Student: The target is acyl carrier protein from an unclassified Pantoea: MKIINQEIKQIIATVLDTPAAGIEDNHSLVWDLHADSMNLTEIVCHLEGRFDIAIVNREVGADPTVASLSAIVAQRIASKAQDEAVR

The starting nanobody, numbered sequentially along its chain, is: QVQLVESGGGLVQAGGSLRLSCAASGYTSKIRLIGWFRQAPGKEREGVAAMLLSNGYKLYADSVKGRFTISRDKGKNTVYLQMDSLKPEDTATYYCAALLLGPDGGPAEHWGQGTQVTVSS

Predicted starting complex, target first:
């Protein structure tokens, strides 16, 4: 869903102090956007808090892209909702 | 079997206001995210505003921050988009959309039919 992707770009932009408009889906956070390990930890922490989800480090991997993070976030949002109304 | 119904679109002069409504019905307990998207002729569809239903967190596109406000009625899957200080560039078809768990265990999107917003100068 595009709104998730847009929010992820905004979080990345804020953490890395770079314009969100220059962030593309195929960008590597490490190689294209120059995130270090502290930046990645902060970005994931913001995503977890923002979307009320848990993100497993091995899912993220060593070289996440904007697109791969978006897919992880969308999956975790959708999966978390399935249990709230039905036990 | 989620159904989304938009209302409130129309023609307004620049600087004016409109309020859009999106009523979600059916198996709405599965909805995790609901919001507004728009598409102008010749442009890609973009997210405008959305709300995460678990905690009420609100998402806005930079282009509408401070002018548009998303809200919902108490405890229900009905959302509103208050659009103030409208500009001609806000002219678009506005869609309500929801994110929920699909039958294959992955994310699924449901979309309304859209409502036209036209802002004249």
């Amino acid at each position: 869903m595009k709104i998730i992707n847009q929010e992820i770009k905004q979080i990345i932009a804020t953490v890395l102090d770079t314009p969100a408009a220059g962030i593309e889906d195929n960008h590597s956070l490490v190689w294209d956007l120059h995130a270090d390990s502290m930046n990645l930890t902060e970005i994931v922490c913001h995503l977890e808090g923002r979307f009320d989800i848990a993100i497993v480090n091995r899912e993220v991997g060593a070289d996440p892209t904007v697109a791969s993070l978006s897919a992880i976030v969308a999956q975790r949002i959708a999966s978390k909702a399935q249990d709230e109304a039905v036990r | 079997q989620v159904q989304l119904v938009e209302s409130g679109g129309g023609l307004v002069q620049a600087g004016g206001s409109l309020r859009l409504s999106c009523a979600a019905s059916g198996y709405t307990s599965k909805i995790r995210l609901i919001g507004w998207f728009r598409q102008a002729p010749g442009k890609e569809r973009e997210g405008v505003a959305a709300m995460l239903l678990s905690n009420g967190y609100k998402l806005y596109a930079d282009s509408v921050k401070g002018r548009f406000t998303i809200s919902r009625d108490k405890g229900k899957n009905t959302v509103y988009l208050q659009m103030d200080s409208l500009k001609p560039e806000d002219t678009a078809t506005y869609y309500c959309a929801a994110l929920l768990l699909g039958p294959d265990g992955g994310p699924a999107e449901h979309w309304g039919q859209g409502t036209q917003v036209t802002v004249s100068s």

Tutor: All structures and binding outcomes here are computed predictions, not measurements.

Student: What does G105E do to the binder's affinity?

Tutor: It sharply lowers predicted affinity. Gly105, in CDR3, makes a backbone hydrogen bond to the target's Gln75, whereas the glutamate variant cannot be placed reliably. The loop may need glycine's flexibility. The starting design remains the reference, our best so far.

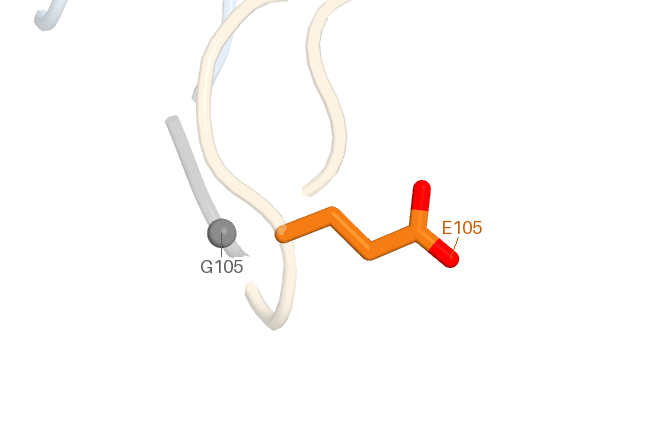
G105E laid onto the earlier pose, with the old side chain gray and the new orange; target residues, blue in these close-ups, are too distant to appear. These views use one predicted model apiece and draw its polar contacts as dashes; a bond that most other predictions lack is treated as absent in the text.

Student: Predict the outcome of Y57N on complex formation.

Tutor: Complex formation is predicted to be favoured. In CDR2, Tyr57 packs against and hydrogen-bonds to the target's Arg50; Asn57 bonds to its backbone instead. Binder residues Ser54, Asn55 and Leu59 gain packing with the target's Lys80, Asp52 and Arg50 respectively, so the loop may settle closer. This becomes the reference.

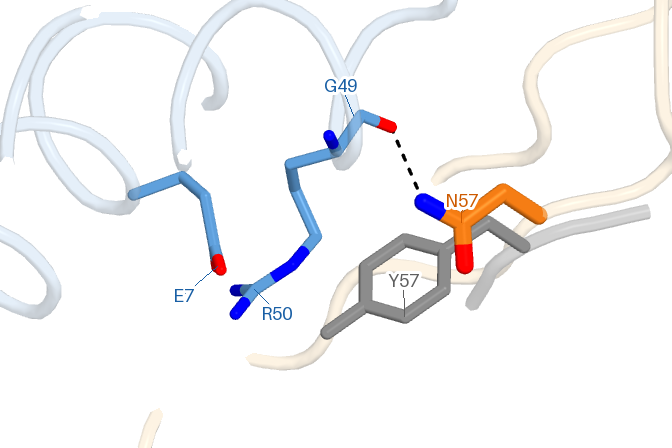
Y57N with target Glu7, Gly49 and Arg50.

Student: Is the A97W variant a weaker or stronger partner?

Tutor: Weaker, the model suggests. Ala97, in CDR3, grazes the target's Met1, while tryptophan reaches its Ile3. Despite gains elsewhere, the binder loses packing on the target's Met1 through Phe37 and on Ile77 through Leu52, plus a hydrogen bond to Gln6. The large ring probably displaces its neighbours.

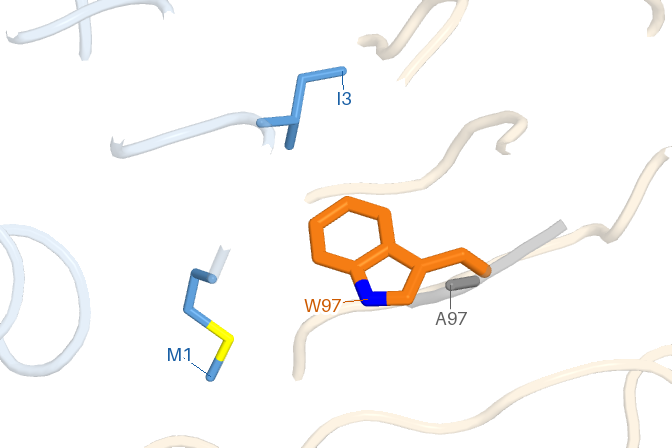
A97W with target Met1 and Ile3.

Student: Characterise the binding outcome of P107F.

Tutor: Impaired binding is predicted. Both residues rest on the target's helical Ala74 and Gln75, so the ring finds no new partner, and the binder's Arg32 loses the target's Ala81. Proline's rigidity may help shape CDR3.

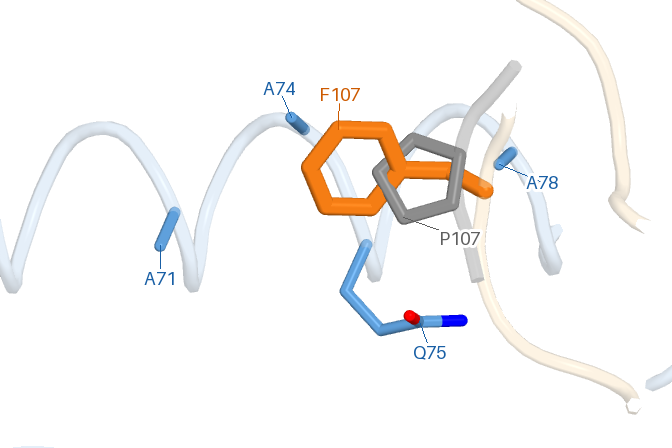
P107F with target Ala71, Ala74, Gln75 and Ala78.

Student: Tell me what S54N+G106Q+E109F does to affinity.

Tutor: It greatly lowers predicted affinity, leaving no trustworthy pose. In the reference, CDR2's Ser54 hydrogen-bonds to the target's Asp52 and touches its Lys80. In CDR3, Gly106 brushes the target's Gln75, and Glu109 packs on its Met1 and bonds to that residue's backbone. No single substitution can be blamed.

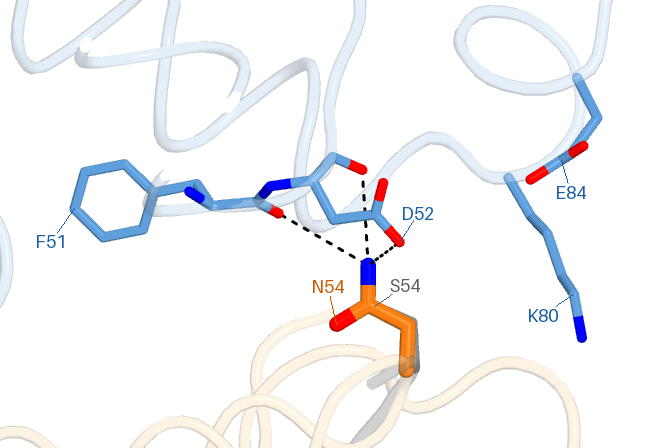
S54N with target Phe51, Asp52, Lys80 and Glu84.

Student: What does L59I do to affinity?

Tutor: Nothing meaningful; predicted affinity holds steady. Leu59, in CDR2, lies against the target's Ile3, Glu7, Arg50 and Phe51. Isoleucine keeps all but Arg50, so a similar hydrophobic side chain seems sufficient. The reference keeps leucine.

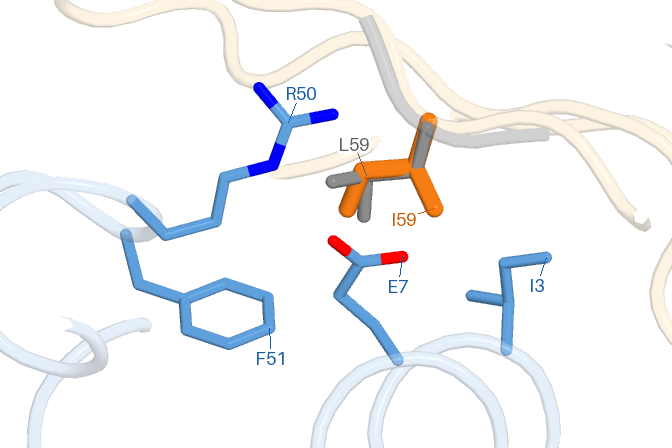
L59I with target Ile3, Glu7, Arg50 and Phe51.

Student: Predict the outcome of L101Y on complex formation.

Tutor: It is predicted to be strongly disfavoured. Leu101, in CDR3, packs on the target's Ala78; tyrosine keeps that contact and adds Ser79. The contacts don't explain the drop, though an aromatic ring may fit this stretch of helix poorly.

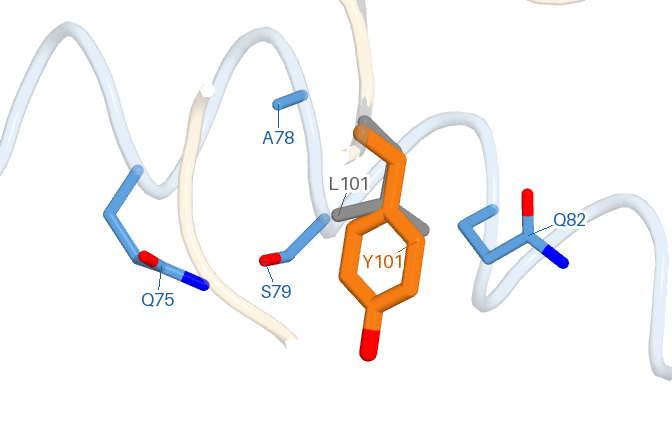
L101Y with target Gln75, Ala78, Ser79 and Gln82.

Student: Is the L59P variant weaker or stronger?

Tutor: Much weaker, it appears, with no dependable complex predicted. Unlike isoleucine, proline removes a backbone hydrogen-bond donor and could distort the strand, undoing leucine's packing around the target's Ile3 and Phe51.

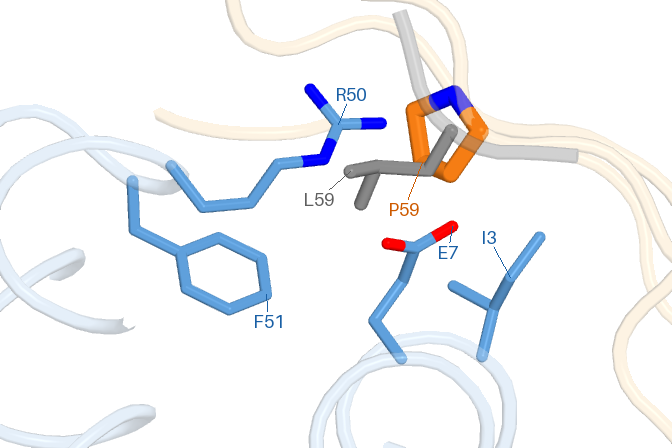
L59P with target Ile3, Glu7, Arg50 and Phe51.

Student: Characterise the binding outcome of L99D.

Tutor: Predicted binding is severely impaired, and the pose becomes uncertain. Leu99, in CDR3, sits against the target's hydrophobic Met1 and Ile77. Aspartate would put a charge there, which is probably costly to shield from water.

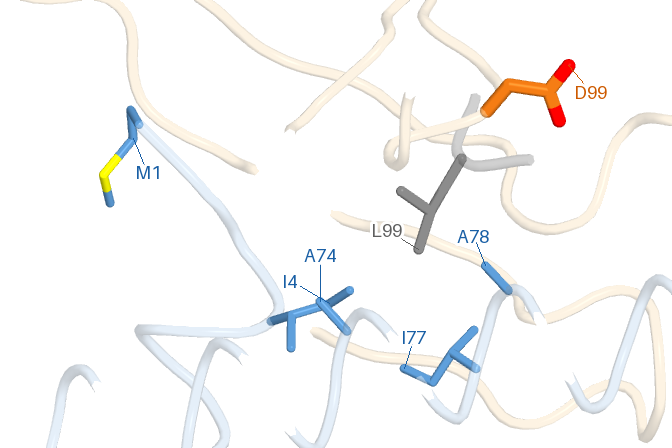
L99D with target Met1, Ile4, Ala74, Ile77 and Ala78.

Student: Tell me what N55T does to affinity.

Tutor: It leaves predicted affinity about unchanged. Either small polar residue in CDR2 touches the target's Asp52, and losing nearby packing on its Ile77 and Lys80 has little apparent cost. Asn55 stays.

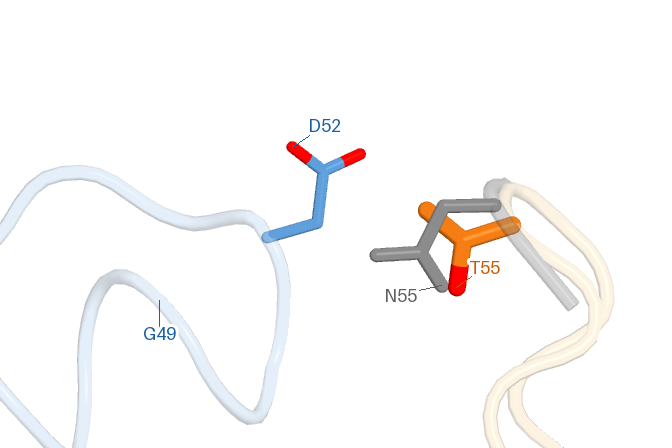
N55T with target Gly49 and Asp52.

Student: What does L52V do to affinity?

Tutor: It raises predicted affinity. Leu52, in CDR2, contacts the target's Phe51 and Ile77; valine keeps only Phe51. Meanwhile, the binder's Tyr60 backbone and Lys65 gain hydrogen bonds to the target's Gln10. The shorter side chain may let the binder seat differently. This is the new reference.

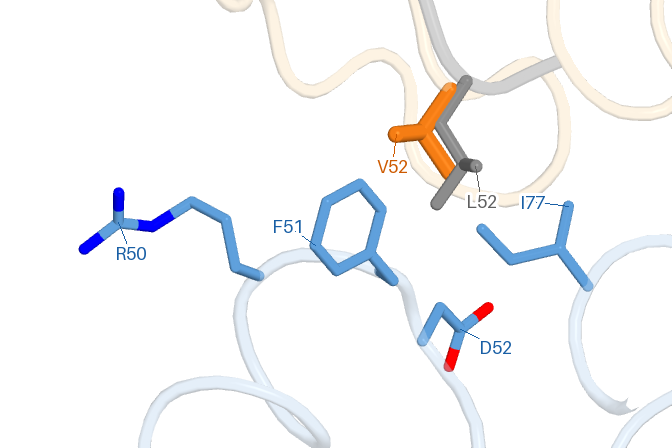
L52V with target Arg50, Phe51, Asp52 and Ile77.

Student: Predict the outcome of T28V+K58L+L101P on complex formation.

Tutor: It is predicted to be favoured. Position 28, in CDR1, has no persistent contact before or after. CDR2's Leu58 just reaches the target's Arg50, where lysine had no steady partner. Pro101 only skims the target's Ala78, whereas leucine packed on Ala78 and Ser79. Proline might stiffen CDR3, but the contacts don't explain the gain and no substitution is isolated. All three enter the reference.

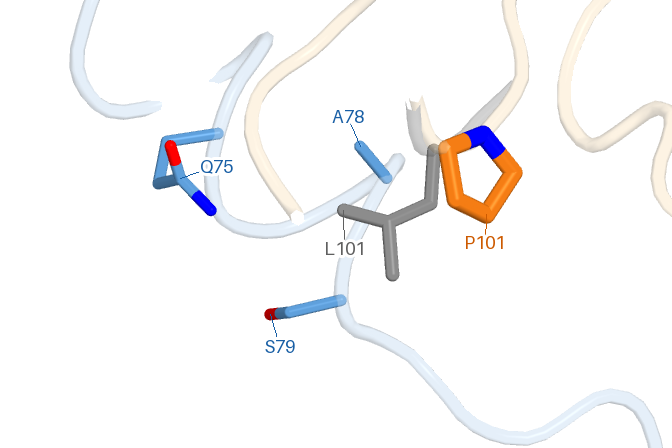
L101P with target Gln75, Ala78 and Ser79.

Student: Is the N57Y variant weaker or stronger?

Tutor: Apparently neither, by prediction. Asn57 now bonds to the backbone of the target's Gly49 and Arg50; tyrosine instead bonds to its Glu7 and Arg50 and packs on the latter. Asparagine's earlier advantage therefore seems to depend on the surrounding residues. The reference keeps it.

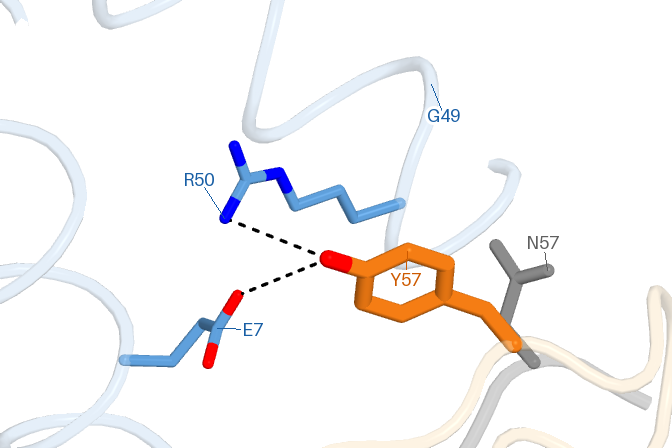
N57Y with target Glu7, Gly49 and Arg50.

Student: Characterise the binding outcome of R32G.

Tutor: Improved binding is predicted. Arg32, in CDR1, packs on the target's Ile77 and bonds to its Lys80 backbone, while glycine merely grazes Ile77 and Ala81. However, the binder's Lys30, Leu59 and Pro101 gain packing on the target's Ala85, Arg50 and Gln82 respectively. Removing a long, charged side chain may allow a closer approach. This becomes the reference.

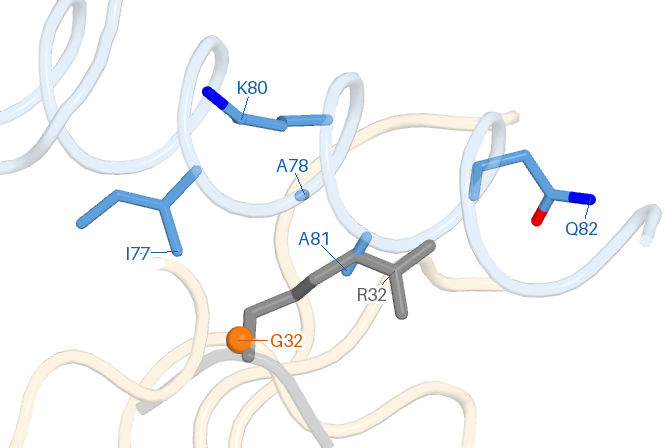
R32G with target Ile77, Ala78, Lys80, Ala81 and Gln82.

Student: Tell me what L58M does to affinity.

Tutor: It leaves predicted affinity essentially unchanged. Position 58 now hydrogen-bonds to the target's Arg50 through its own backbone, which methionine does equally well. Leucine stays.

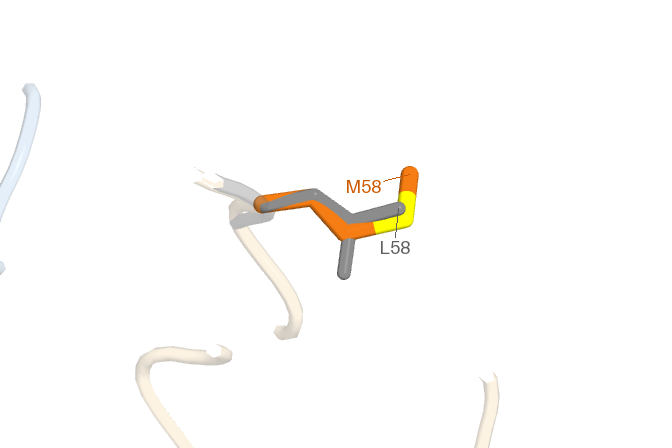
L58M, with no target residue near enough to draw.

Student: What does L58Y+P101V+E109V do to affinity?

Tutor: It lowers predicted affinity steeply. Tyr58 keeps the backbone bond to the target's Arg50, and Val101 keeps packing on its Ala78 and Gln82. Val109 still touches the target's Met1 but cannot make glutamate's hydrogen bond. Bonds to the target's Gln6 and Gly49 also vanish, although the binder's Leu33 gains packing. Lost polar contacts may matter, but the substitutions' effects cannot be separated.

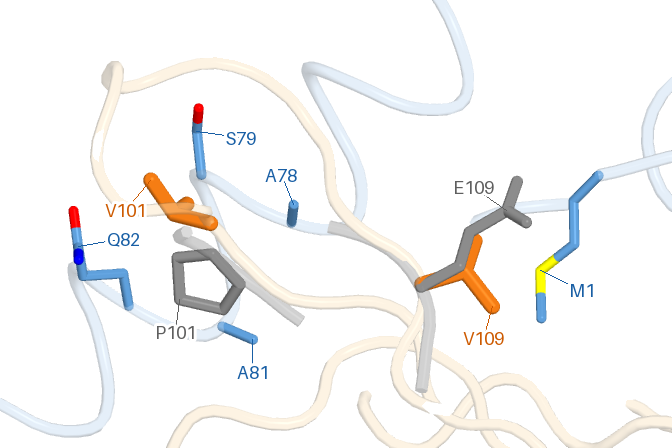
P101V and E109V with target Met1, Ala78, Ser79, Ala81 and Gln82.

Student: Predict the outcome of L58K on complex formation.

Tutor: It is predicted to be largely unaffected. The backbone bond to the target's Arg50 survives, though the binder's Lys30 leaves the target's Ala85. Since restoring lysine makes little difference, K58L may have contributed little earlier. The reference is unchanged.

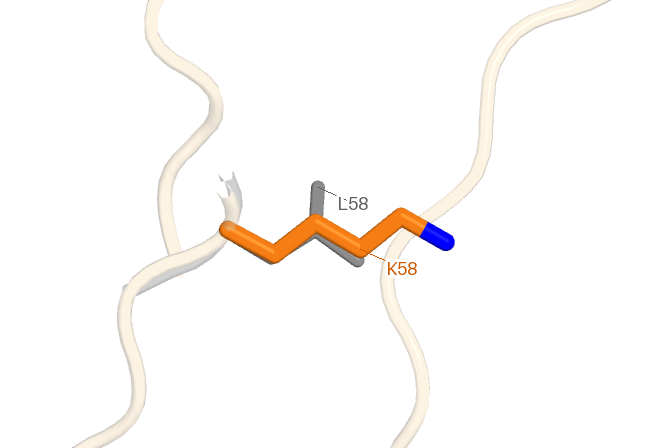
L58K, with no target residue within drawing distance.

Student: Which design comes out best?

Tutor: The one carrying T28V+R32G+L52V+Y57N+K58L+L101P, predicted with a confident interface to bind far better than the start: QVQLVESGGGLVQAGGSLRLSCAASGYVSKIGLIGWFRQAPGKEREGVAAMVLSNGNLLYADSVKGRFTISRDKGKNTVYLQMDSLKPEDTATYYCAALLPGPDGGPAEHWGQGTQVTVSS

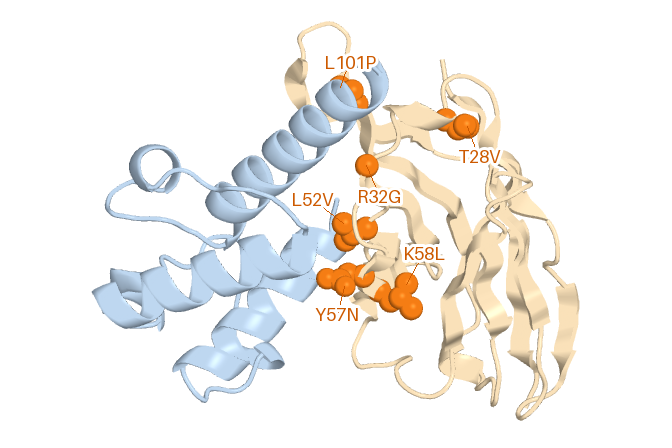
The final complex, with the target pale blue, the binder pale orange and side chains differing from the start as orange spheres.

Student: What does this target want from a binder?

Tutor: The predictions favour moderately sized hydrophobic side chains against its Met1, Ile3, Phe51 and Ile77: leucine at binder position 99, leucine or isoleucine at 59 and valine at 52, supported by Phe37.

Around that patch, the favoured design keeps polar links from binder to target: Glu44 to Lys2 as a salt bridge, Ser54 to Asp52, Asn57 to the Gly49 and Arg50 backbone, and Glu109 to the Met1 backbone. Backbone bonds also reach the target's Gln6, Gln10 and Gln75. Positions 55 and 58 tolerate some variation.

Along the target's last helix, the predictions favour compact binder residues: glycine at 32 and 105, proline at 107 and, less certainly, proline at 101. They disfavour tryptophan at 97, tyrosine at 101, phenylalanine at 107, proline at 59 and acidic residues at 99 or 105. Making room often seems to serve this target better than adding bulk.